User: The target is a tail protein from a viral metagenome, possibly just one domain of it.

Target sequence: MAVTKLAGQGRQNGYNTCVIADEGTTSAAVDTEGYGITGLLIPTIDTANLTFTVSNLSDGTFYTVKDMDGSTFTITAGTGAFAVGSDDLSPLFGYRFIKVVSSATQSTAAVTFTFTLKG

Starting nanobody, numbered sequentially along the chain: QVQLQESGGGLVQAGGSLRLSCTVSGRLLSPSSIGWFRQAAGKGREFVAAMNLDDDAAYHTDSVKGRFTISKDSAKNTMYLQMNSLKPEDTAVYYCAHRNSRVNLHRPGRYGNWGQGTQVTVSS

Here is the predicted structure of the unmutated complex.
């Protein structure tokens, strides 16, 4: 799915989404198209830890994102929808394709994650 | 400023149980999360479990899944770590800690407020 571009000033703002399907754990890859990530909108989910895999190729090998100390970059989510700001998302910067991975099966409904982007 | 005080540590036989408490005082901003960490002699602080206080979303490290349970009693401003089926390798000083985030709850360096710790010793 291509980045949705928003009308505005001379700088390009936009977003793209990925979905963990009902009964799934791993989203399809979201394509950032080289835009900078400014935020991540996380809906209500069945409680889980969210981790991320990344690649420069949509059909290539995806690699687990680690934080600076070698531990897996992780966001804990559940019934409260929330936004994560860019300061906490720096481990995801610089990668074109991103998948969201849930530690638990999302069996209530499909869940959509929104990456907010800036050109 | 958030202040934390652990209690409930002690000496217990292998296979036994303990419940640790973490009483939280001060102003809690949303989002708030409480983590439990432990430090065995000669080692760094190891993540045990964490919970976001807004929606009770919880995460336990693999070595304690099925044995330890994090919970809360909002009326008492207290978090608990119920530890069952204790093993000698669970021997450590246990700390609770607080941060205003849901991100990387397993990383001790991200927490700004810590309790003083409570010793848990599991004998064989």
């Amino acid at each position: 799915m291509a980045v949705t571009k928003l009308a505005g000033q001379g700088r390009q703002n936009g977003y793209n989404t990925c979905v963990i399907a009902d009964e799934g754990t791993t989203s399809a890859a979201v394509d950032t198209e080289g835009y900078g990530i400014t935020g991540l909108l996380i809906p209500t989910i069945d409680t889980a830890n969210l981790t991320f895999t990344v690649s420069n190729l949509s059909d290539g090998t995806f690699y687990t994102v680690k934080d600076m100390d070698g531990s897996t970059f992780t966001i804990t989510a559940g019934t409260g929808a929330f936004a994560v700001g860019s300061d906490d998302l720096s481990p995801l910067f610089g990668y074109r394709f991103i998948k969201v991975v849930s530690s638990a099966t999302q069996s209530t409904a499909a869940v959509t994650f929104t990456f907010t982007l800036k050109g | 400023q958030v202040q934390l005080q652990e209690s409930g540590g002690g000496l217990v036989q292998a296979g036994g149980s303990l419940r640790l408490s973490c009483t939280v005082s001060g102003r809690l901003l949303s989002p708030s999360s409480i983590g439990w960490f432990r430090q065995a002699a000669g080692k760094g602080r190891e993540f045990v479990a964490a919970m976001n206080l807004d929606d009770d979303a919880a995460y336990h490290t693999d070595s304690v899944k099925g044995r330890f349970t994090i919970s809360k009693d909002s009326a008492k401003n207290t978090m608990y770590l119920q530890m069952n089926s204790l093993k000698p390798e669970d021997t450590a000083v246990y700390y609770c800690a607080h941060r205003n985030s849901r991100v990387n709850l397993h990383r001790p360096g991200r927490y700004g407020n810590w309790g003083q710790g409570t010793q848990v010793t599991v004998s064989s």

Model: All structures and binding changes here are a computational model's predictions, not experimental observations.

User: The first step is D55A, in the nanobody's CDR2. D55 rests against the target's G78 and T79 and hydrogen-bonds to the backbone of T79 and G80. What happens?

Model: The variant is predicted to bind more weakly, so the starting design remains the running best. The model cannot place it reliably on the target. Alanine has no side-chain oxygens to accept hydrogen bonds, so it probably lets go of this target loop.

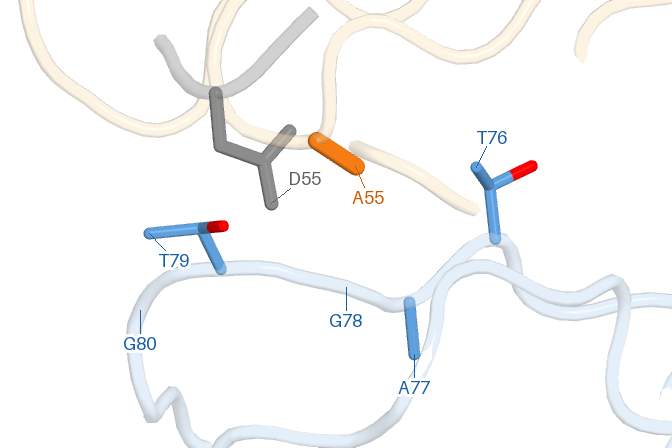
D55A near target residues T76 to G80, with the old side chain gray, the new one orange and the target's residues blue. In every panel, a dashed line is a polar contact in that particular model; only those that persist from model to model count as bonds in the text.

User: What about N104D+L105G+H106N in CDR3? N104 hydrogen-bonds to the target's D67 and the backbone of T74, and touches F73. L105 grazes T76, and H106 hydrogen-bonds to S71.

Model: This combination underperforms badly in silico and is dropped. No dependable binding arrangement emerges. Glycine may loosen the loop and asparagine may miss S71, but this step cannot separate the three swaps.

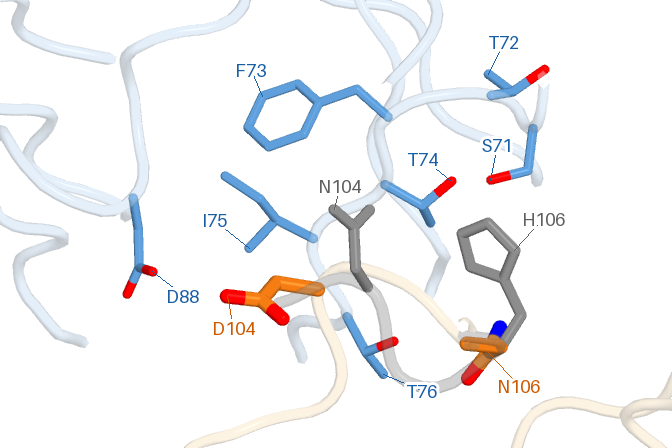
N104D and H106N laid onto the earlier design's pose, near target residues S71 to T76.

User: And L105R alone, replacing the leucine that brushes the target's T76?

Model: Predicted binding is much weaker, and the position of the nanobody becomes uncertain. So light a contact hardly explains so large a loss. Perhaps leucine supports the shape of CDR3 in a way that a long, charged side chain cannot.

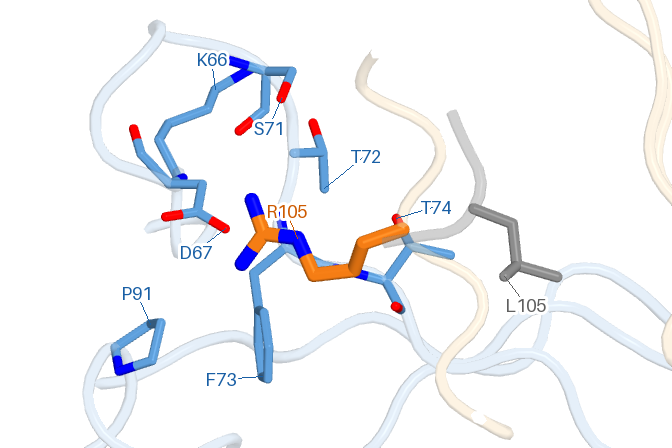
L105R laid onto the earlier design's pose, with target residues including D67, F73 and T74.

User: L105V puts a smaller hydrophobic residue in that same spot by the target's T76. How does it fare?

Model: It is predicted to bind worse than the starting design, though the drop is smaller than with arginine. Again there is no trustworthy pose. Hydrophobic character seems to help, but shorter, beta-branched valine may not fill the space as leucine does.

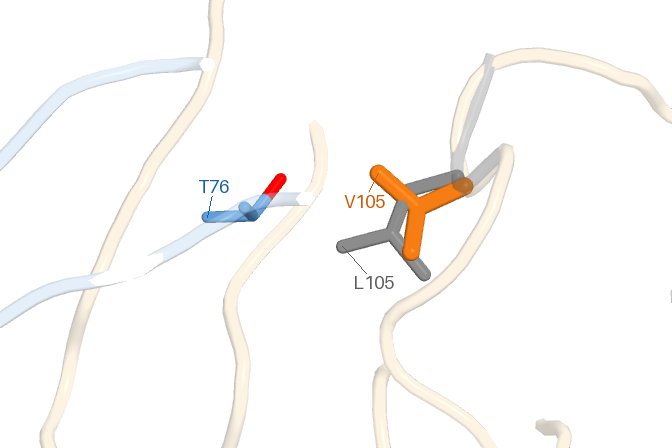
L105V beside the target's T76.

User: Back in CDR2, what does D55E do? The aspartate holds the target backbone at T79 and G80.

Model: The variant underperforms in silico, leaving the starting design in place. Its contacts cannot be read with confidence. Glutamate keeps the charge but reaches one carbon farther. Taken with the alanine result, this suggests that the target loop needs hydrogen-bond acceptors at just aspartate's distance.

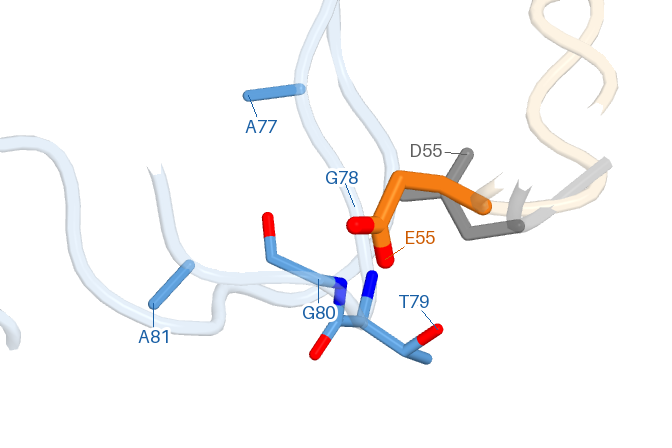
D55E laid onto the earlier design's pose, near target residues A77 to A81.

User: Next is R102P+V103P+R107I in CDR3. R102 pairs backbone to backbone with the target's T76 and leans on F82. V103 nestles against F73, I75 and D88, while R107 forms salt bridges with D67 and D69.

Model: The model predicts far weaker binding and finds no convincing placement, so these swaps are discarded. Proline lacks a backbone NH and suits strand pairing poorly, and isoleucine cannot form salt bridges. Any of these could contribute.

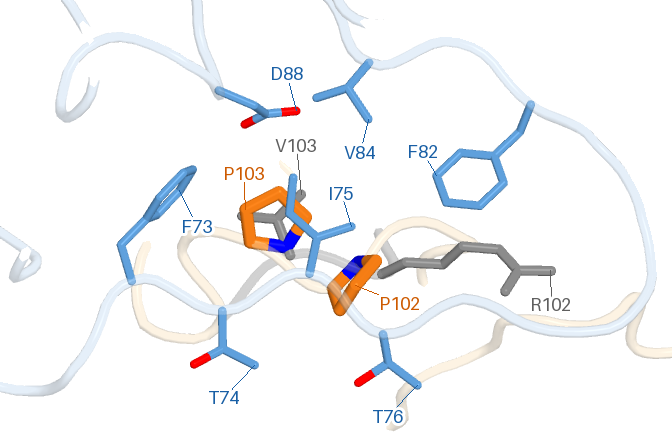
R102P and V103P with target residues F73 to T76, F82, V84 and D88.

User: What about N104D by itself? The asparagine hydrogen-bonds to the target's D67, touches F73 and bonds with the backbone of T74.

Model: It is predicted to bind much more tightly and becomes the running best. D104 keeps the hydrogen bonds to the T74 backbone, but now sits close to the like-charged D67, and the nanobody's R110 loses its salt bridge to D67. These contacts do not explain the gain. The result does suggest that the earlier triple swap suffered from L105G, H106N or both.

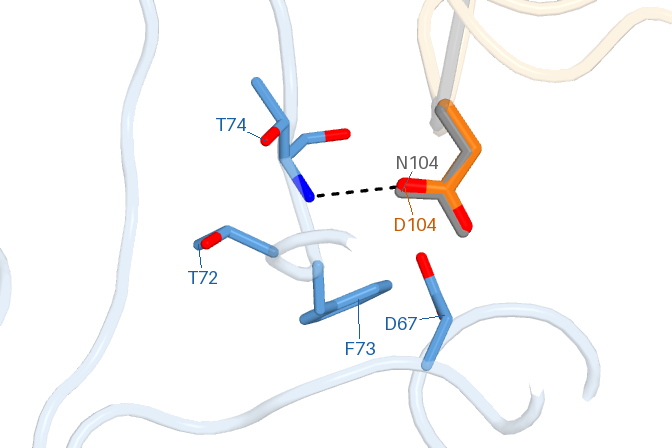
N104D with the target's D67, T72, F73 and T74.

User: On top of N104D comes Y59H, in CDR2. The tyrosine lies against the target's N49.

Model: This outperforms the running best in silico, so Y59H is carried forward too. H59 still touches N49 and adds a hydrogen bond to it. A compact ring with nitrogens that can donate or accept such bonds plausibly suits an asparagine neighbor better than tyrosine does.

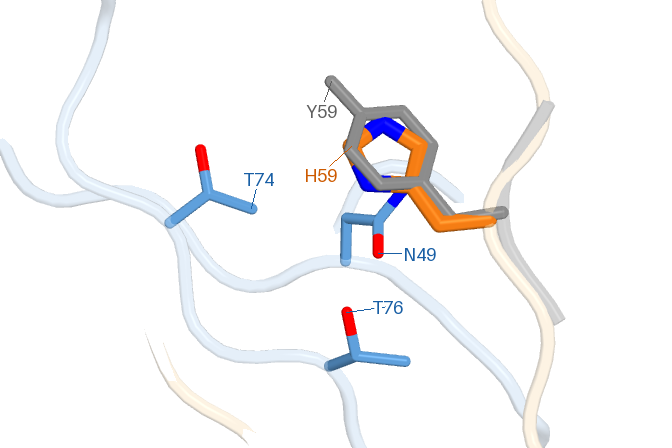
Y59H with the target's N49, T74 and T76.

User: In the running best, R110 of CDR3 forms a salt bridge with the target's D88. What does R110K change?

Model: Predicted binding is about the same, and the running best keeps its arginine. K110 makes no lasting contact with the target, which suggests that this salt bridge contributes little.

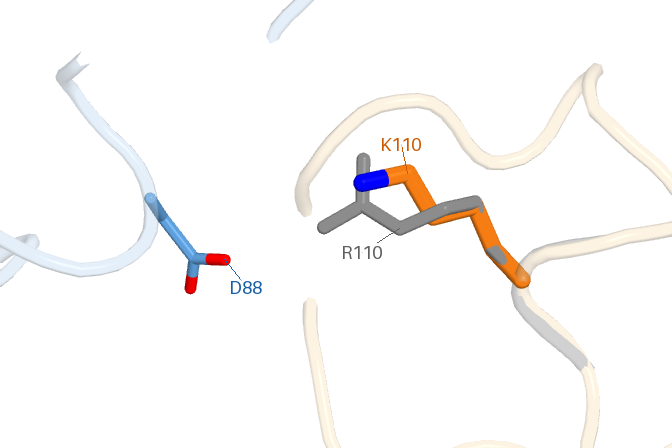
R110K and the target's D88.

User: How about D55Q+A58S+R102L? D55 touches the target's G78 and G80 and bonds to the backbone of T79 and G80. A58 only skims T47 and T76, and R102 bonds to the T76 backbone and contacts F82.

Model: The trio is predicted to bind far worse, with no reliable pose, and is set aside. Glutamine is longer than aspartate and uncharged, so the earlier results at 55 make it a suspect. The other swaps may share responsibility.

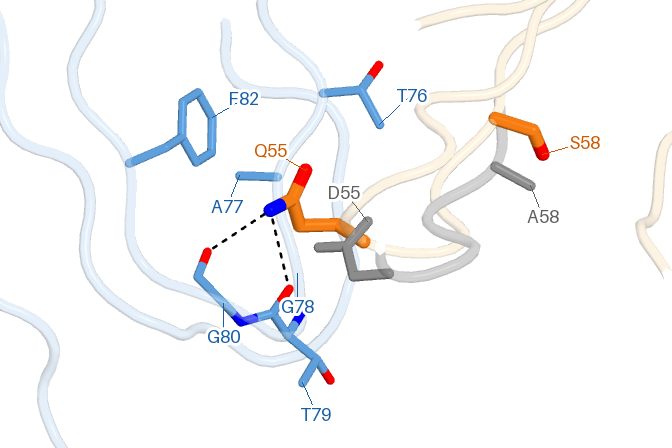
D55Q and A58S with target residues T76 to G80 and F82.

User: Now L105K. In the running best, the leucine sits directly against the target's T76.

Model: In silico it underperforms by a wide margin, and the model cannot settle on a pose. Lysine echoes arginine here. The position seems to favor an uncharged, hydrophobic side chain and, given the valine result, one shaped like leucine.

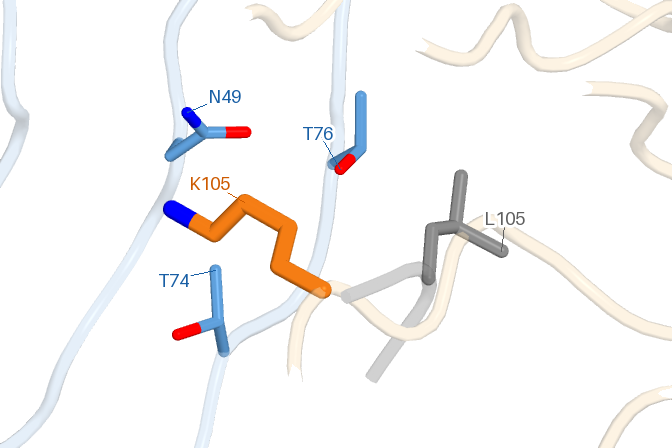
L105K laid onto the earlier design's pose, with the target's N49, T74 and T76.

User: R107D reverses a charge in CDR3. The arginine lies along the target's D67 and D69, forming salt bridges with both.

Model: Binding is predicted to be much weaker, so R107 stays. The variant has no well-defined placement. Aspartate would remove the salt bridges and face an acidic patch with another negative charge, probably turning attraction into repulsion.

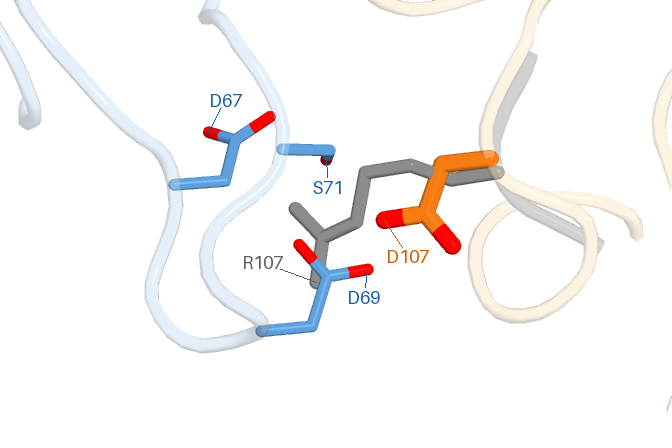
R107D with the target's D67, D69 and S71.

User: What of D55Q+A57D+R102V? D55 grips the target backbone at T79 and G80, A57 lightly touches T47 and T76 to G78, and R102 bonds to T76 and meets F82.

Model: This set is also predicted to bind far more weakly, and its pose is unresolved. It disturbs both loops at once, possibly loosening the hold at 55, crowding a charge in at 57 and losing the F82 contact. No single swap can be blamed.

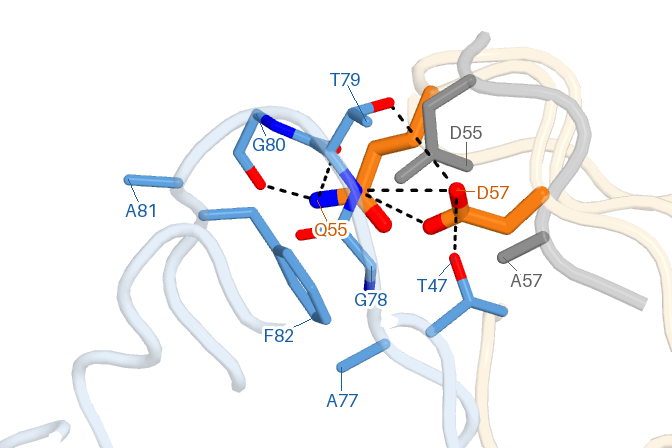
D55Q and A57D with the target's T47 and A77 to F82.

User: A58W puts a large aromatic ring in CDR2, where alanine just grazes the target's T47 and T76. What follows?

Model: It underperforms the running best in silico and is not kept. W58 makes only glancing contact with T47. In CDR3, S101 gains a hydrogen bond to the target's D88, while R102 loses one to the T76 backbone. Tryptophan may nudge the nanobody out of position without adding useful packing.

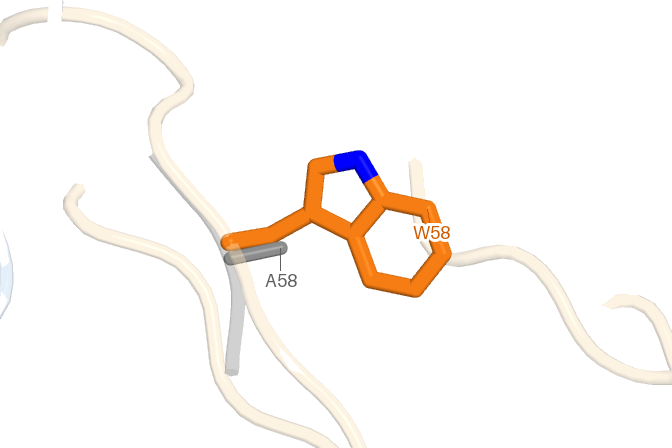
A58W, with no target residue close enough to be drawn.

User: And A57Q, next door? That alanine is in light contact with the target's T47, T76, A77 and G78.

Model: The prediction is much weaker binding, without a credible pose. Alanine's light contacts may simply reflect a small residue in a tight space, where glutamine would not fit. That would also be consistent with the loss in the combination containing A57D.

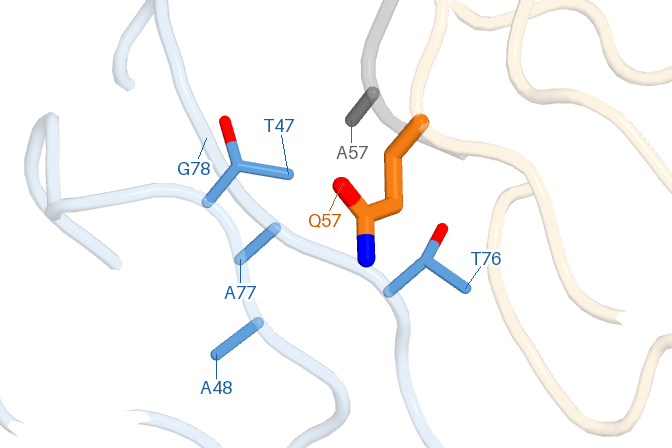
A57Q with the target's T47, A48 and T76 to G78.

User: V103F enlarges the CDR3 residue tucked against the target's F73, I75 and D88. How does that go?

Model: It is predicted to bind far worse, so valine stays. The model gives no firm arrangement for the complex. Although the patch is largely hydrophobic, a phenyl ring is probably too bulky to fit while the neighboring nanobody residues pair with the target's backbone.

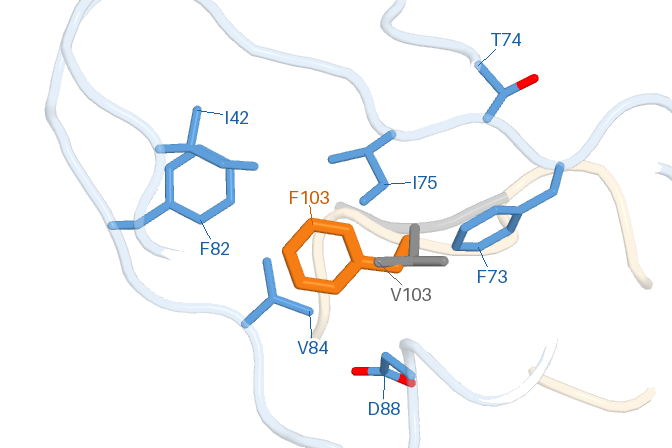
V103F with target residues including F73, I75, F82, V84 and D88.

User: Consider I34M+A58T+R99I. I34 in CDR1 has no regular contact with the target, A58 skims T47 and T76, and R99 in CDR3 brushes D88.

Model: Together they are predicted to bind more weakly, and the running best is unchanged. M34 and I99 stay clear of the target, and T58 only grazes N49. D55 gains a hydrogen bond to the G78 backbone, but H59 loses its bond to N49, R102 loses one to the T76 backbone, and L105 comes away from T76. Those losses may account for the drop, though which swap causes them is unclear.

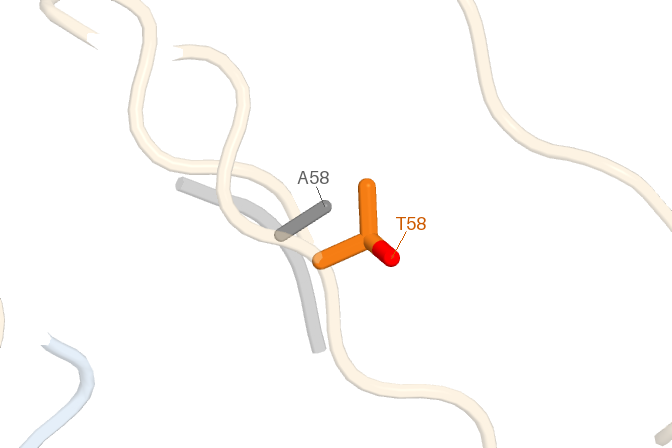
A58T, with no target residue near enough to be drawn.

User: What about S33N+N52S+A58F? Neither S33 in CDR1 nor N52 in CDR2 touches the target consistently, and A58 has only its faint contact with T47 and T76.

Model: The combination is predicted to bind more tightly and becomes the running best. N33 and S52 remain off the target, while F58 rests on T47 and its backbone hydrogen-bonds to N49. The nanobody's D56 now touches T79 and hydrogen-bonds to both T47 and the T79 backbone. Meanwhile D55 loses contact with G78, and H59 loses its hydrogen bond to N49. CDR2 seems to settle into a better fit, but the credit cannot go to F58 alone, since the other swaps may reshape the loops.

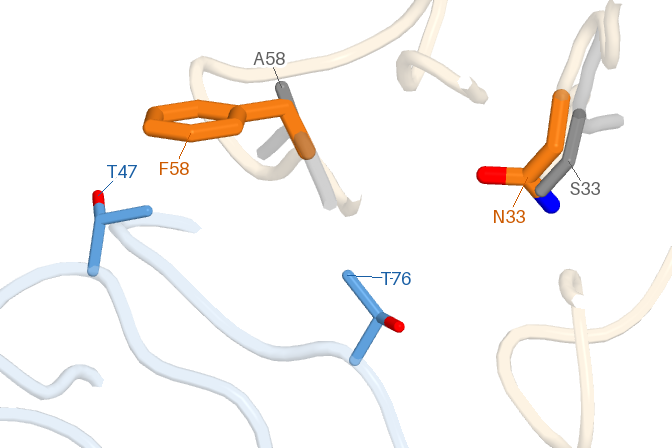
A58F and S33N, with the target's T47 and T76.

User: Which design is best overall?

Model: The one carrying S33N+N52S+A58F+Y59H+N104D. It is predicted to bind much more tightly than the starting nanobody, and its interface is modelled with confidence.

Final sequence: QVQLQESGGGLVQAGGSLRLSCTVSGRLLSPSNIGWFRQAAGKGREFVAAMSLDDDAFHHTDSVKGRFTISKDSAKNTMYLQMNSLKPEDTAVYYCAHRNSRVDLHRPGRYGNWGQGTQVTVSS

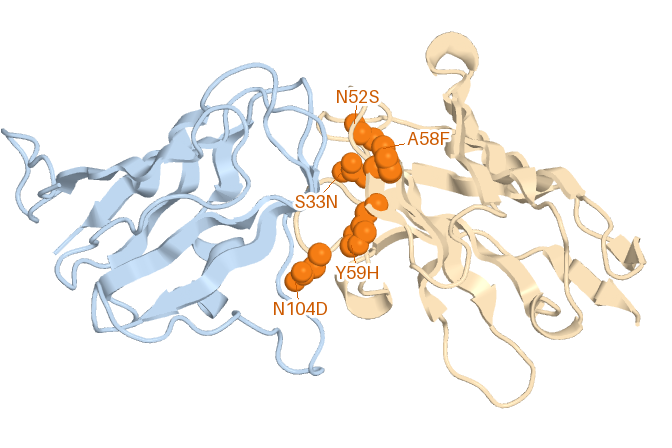
The whole final complex, with the target pale blue, the nanobody pale orange and the side chains that differ from the start as orange spheres.

User: So what does this target want from a binder?

Model: The predictions favor a CDR3 that runs along the target's strand edge, with binder residues 102 and 104 hydrogen-bonding to the backbone of T76 and T74. Between them, a small hydrophobic residue, V103, fits against the target's F73, I75 and V84. Aspartate is preferred to asparagine at 104, for reasons the contacts leave open, and leucine is favored at 105. Position 107 suits a positive side chain facing the target's D67 and D69, while the salt bridge from R110 to D88 appears dispensable.

In CDR2, they favor aspartate at 55 for the target's T79 and G80 backbone, a small residue at 57, and histidine at 59 beside N49. Phenylalanine at 58, lying on T47, is supported only in company with N33 and S52.

The predictions argue against shortening or lengthening D55, adding bulk at 57 or 103, and placing tryptophan at 58, a positive charge or valine at 105, or a negative charge at 107. Prolines in the paired stretch of CDR3 also look risky, though they appear only in a combined step.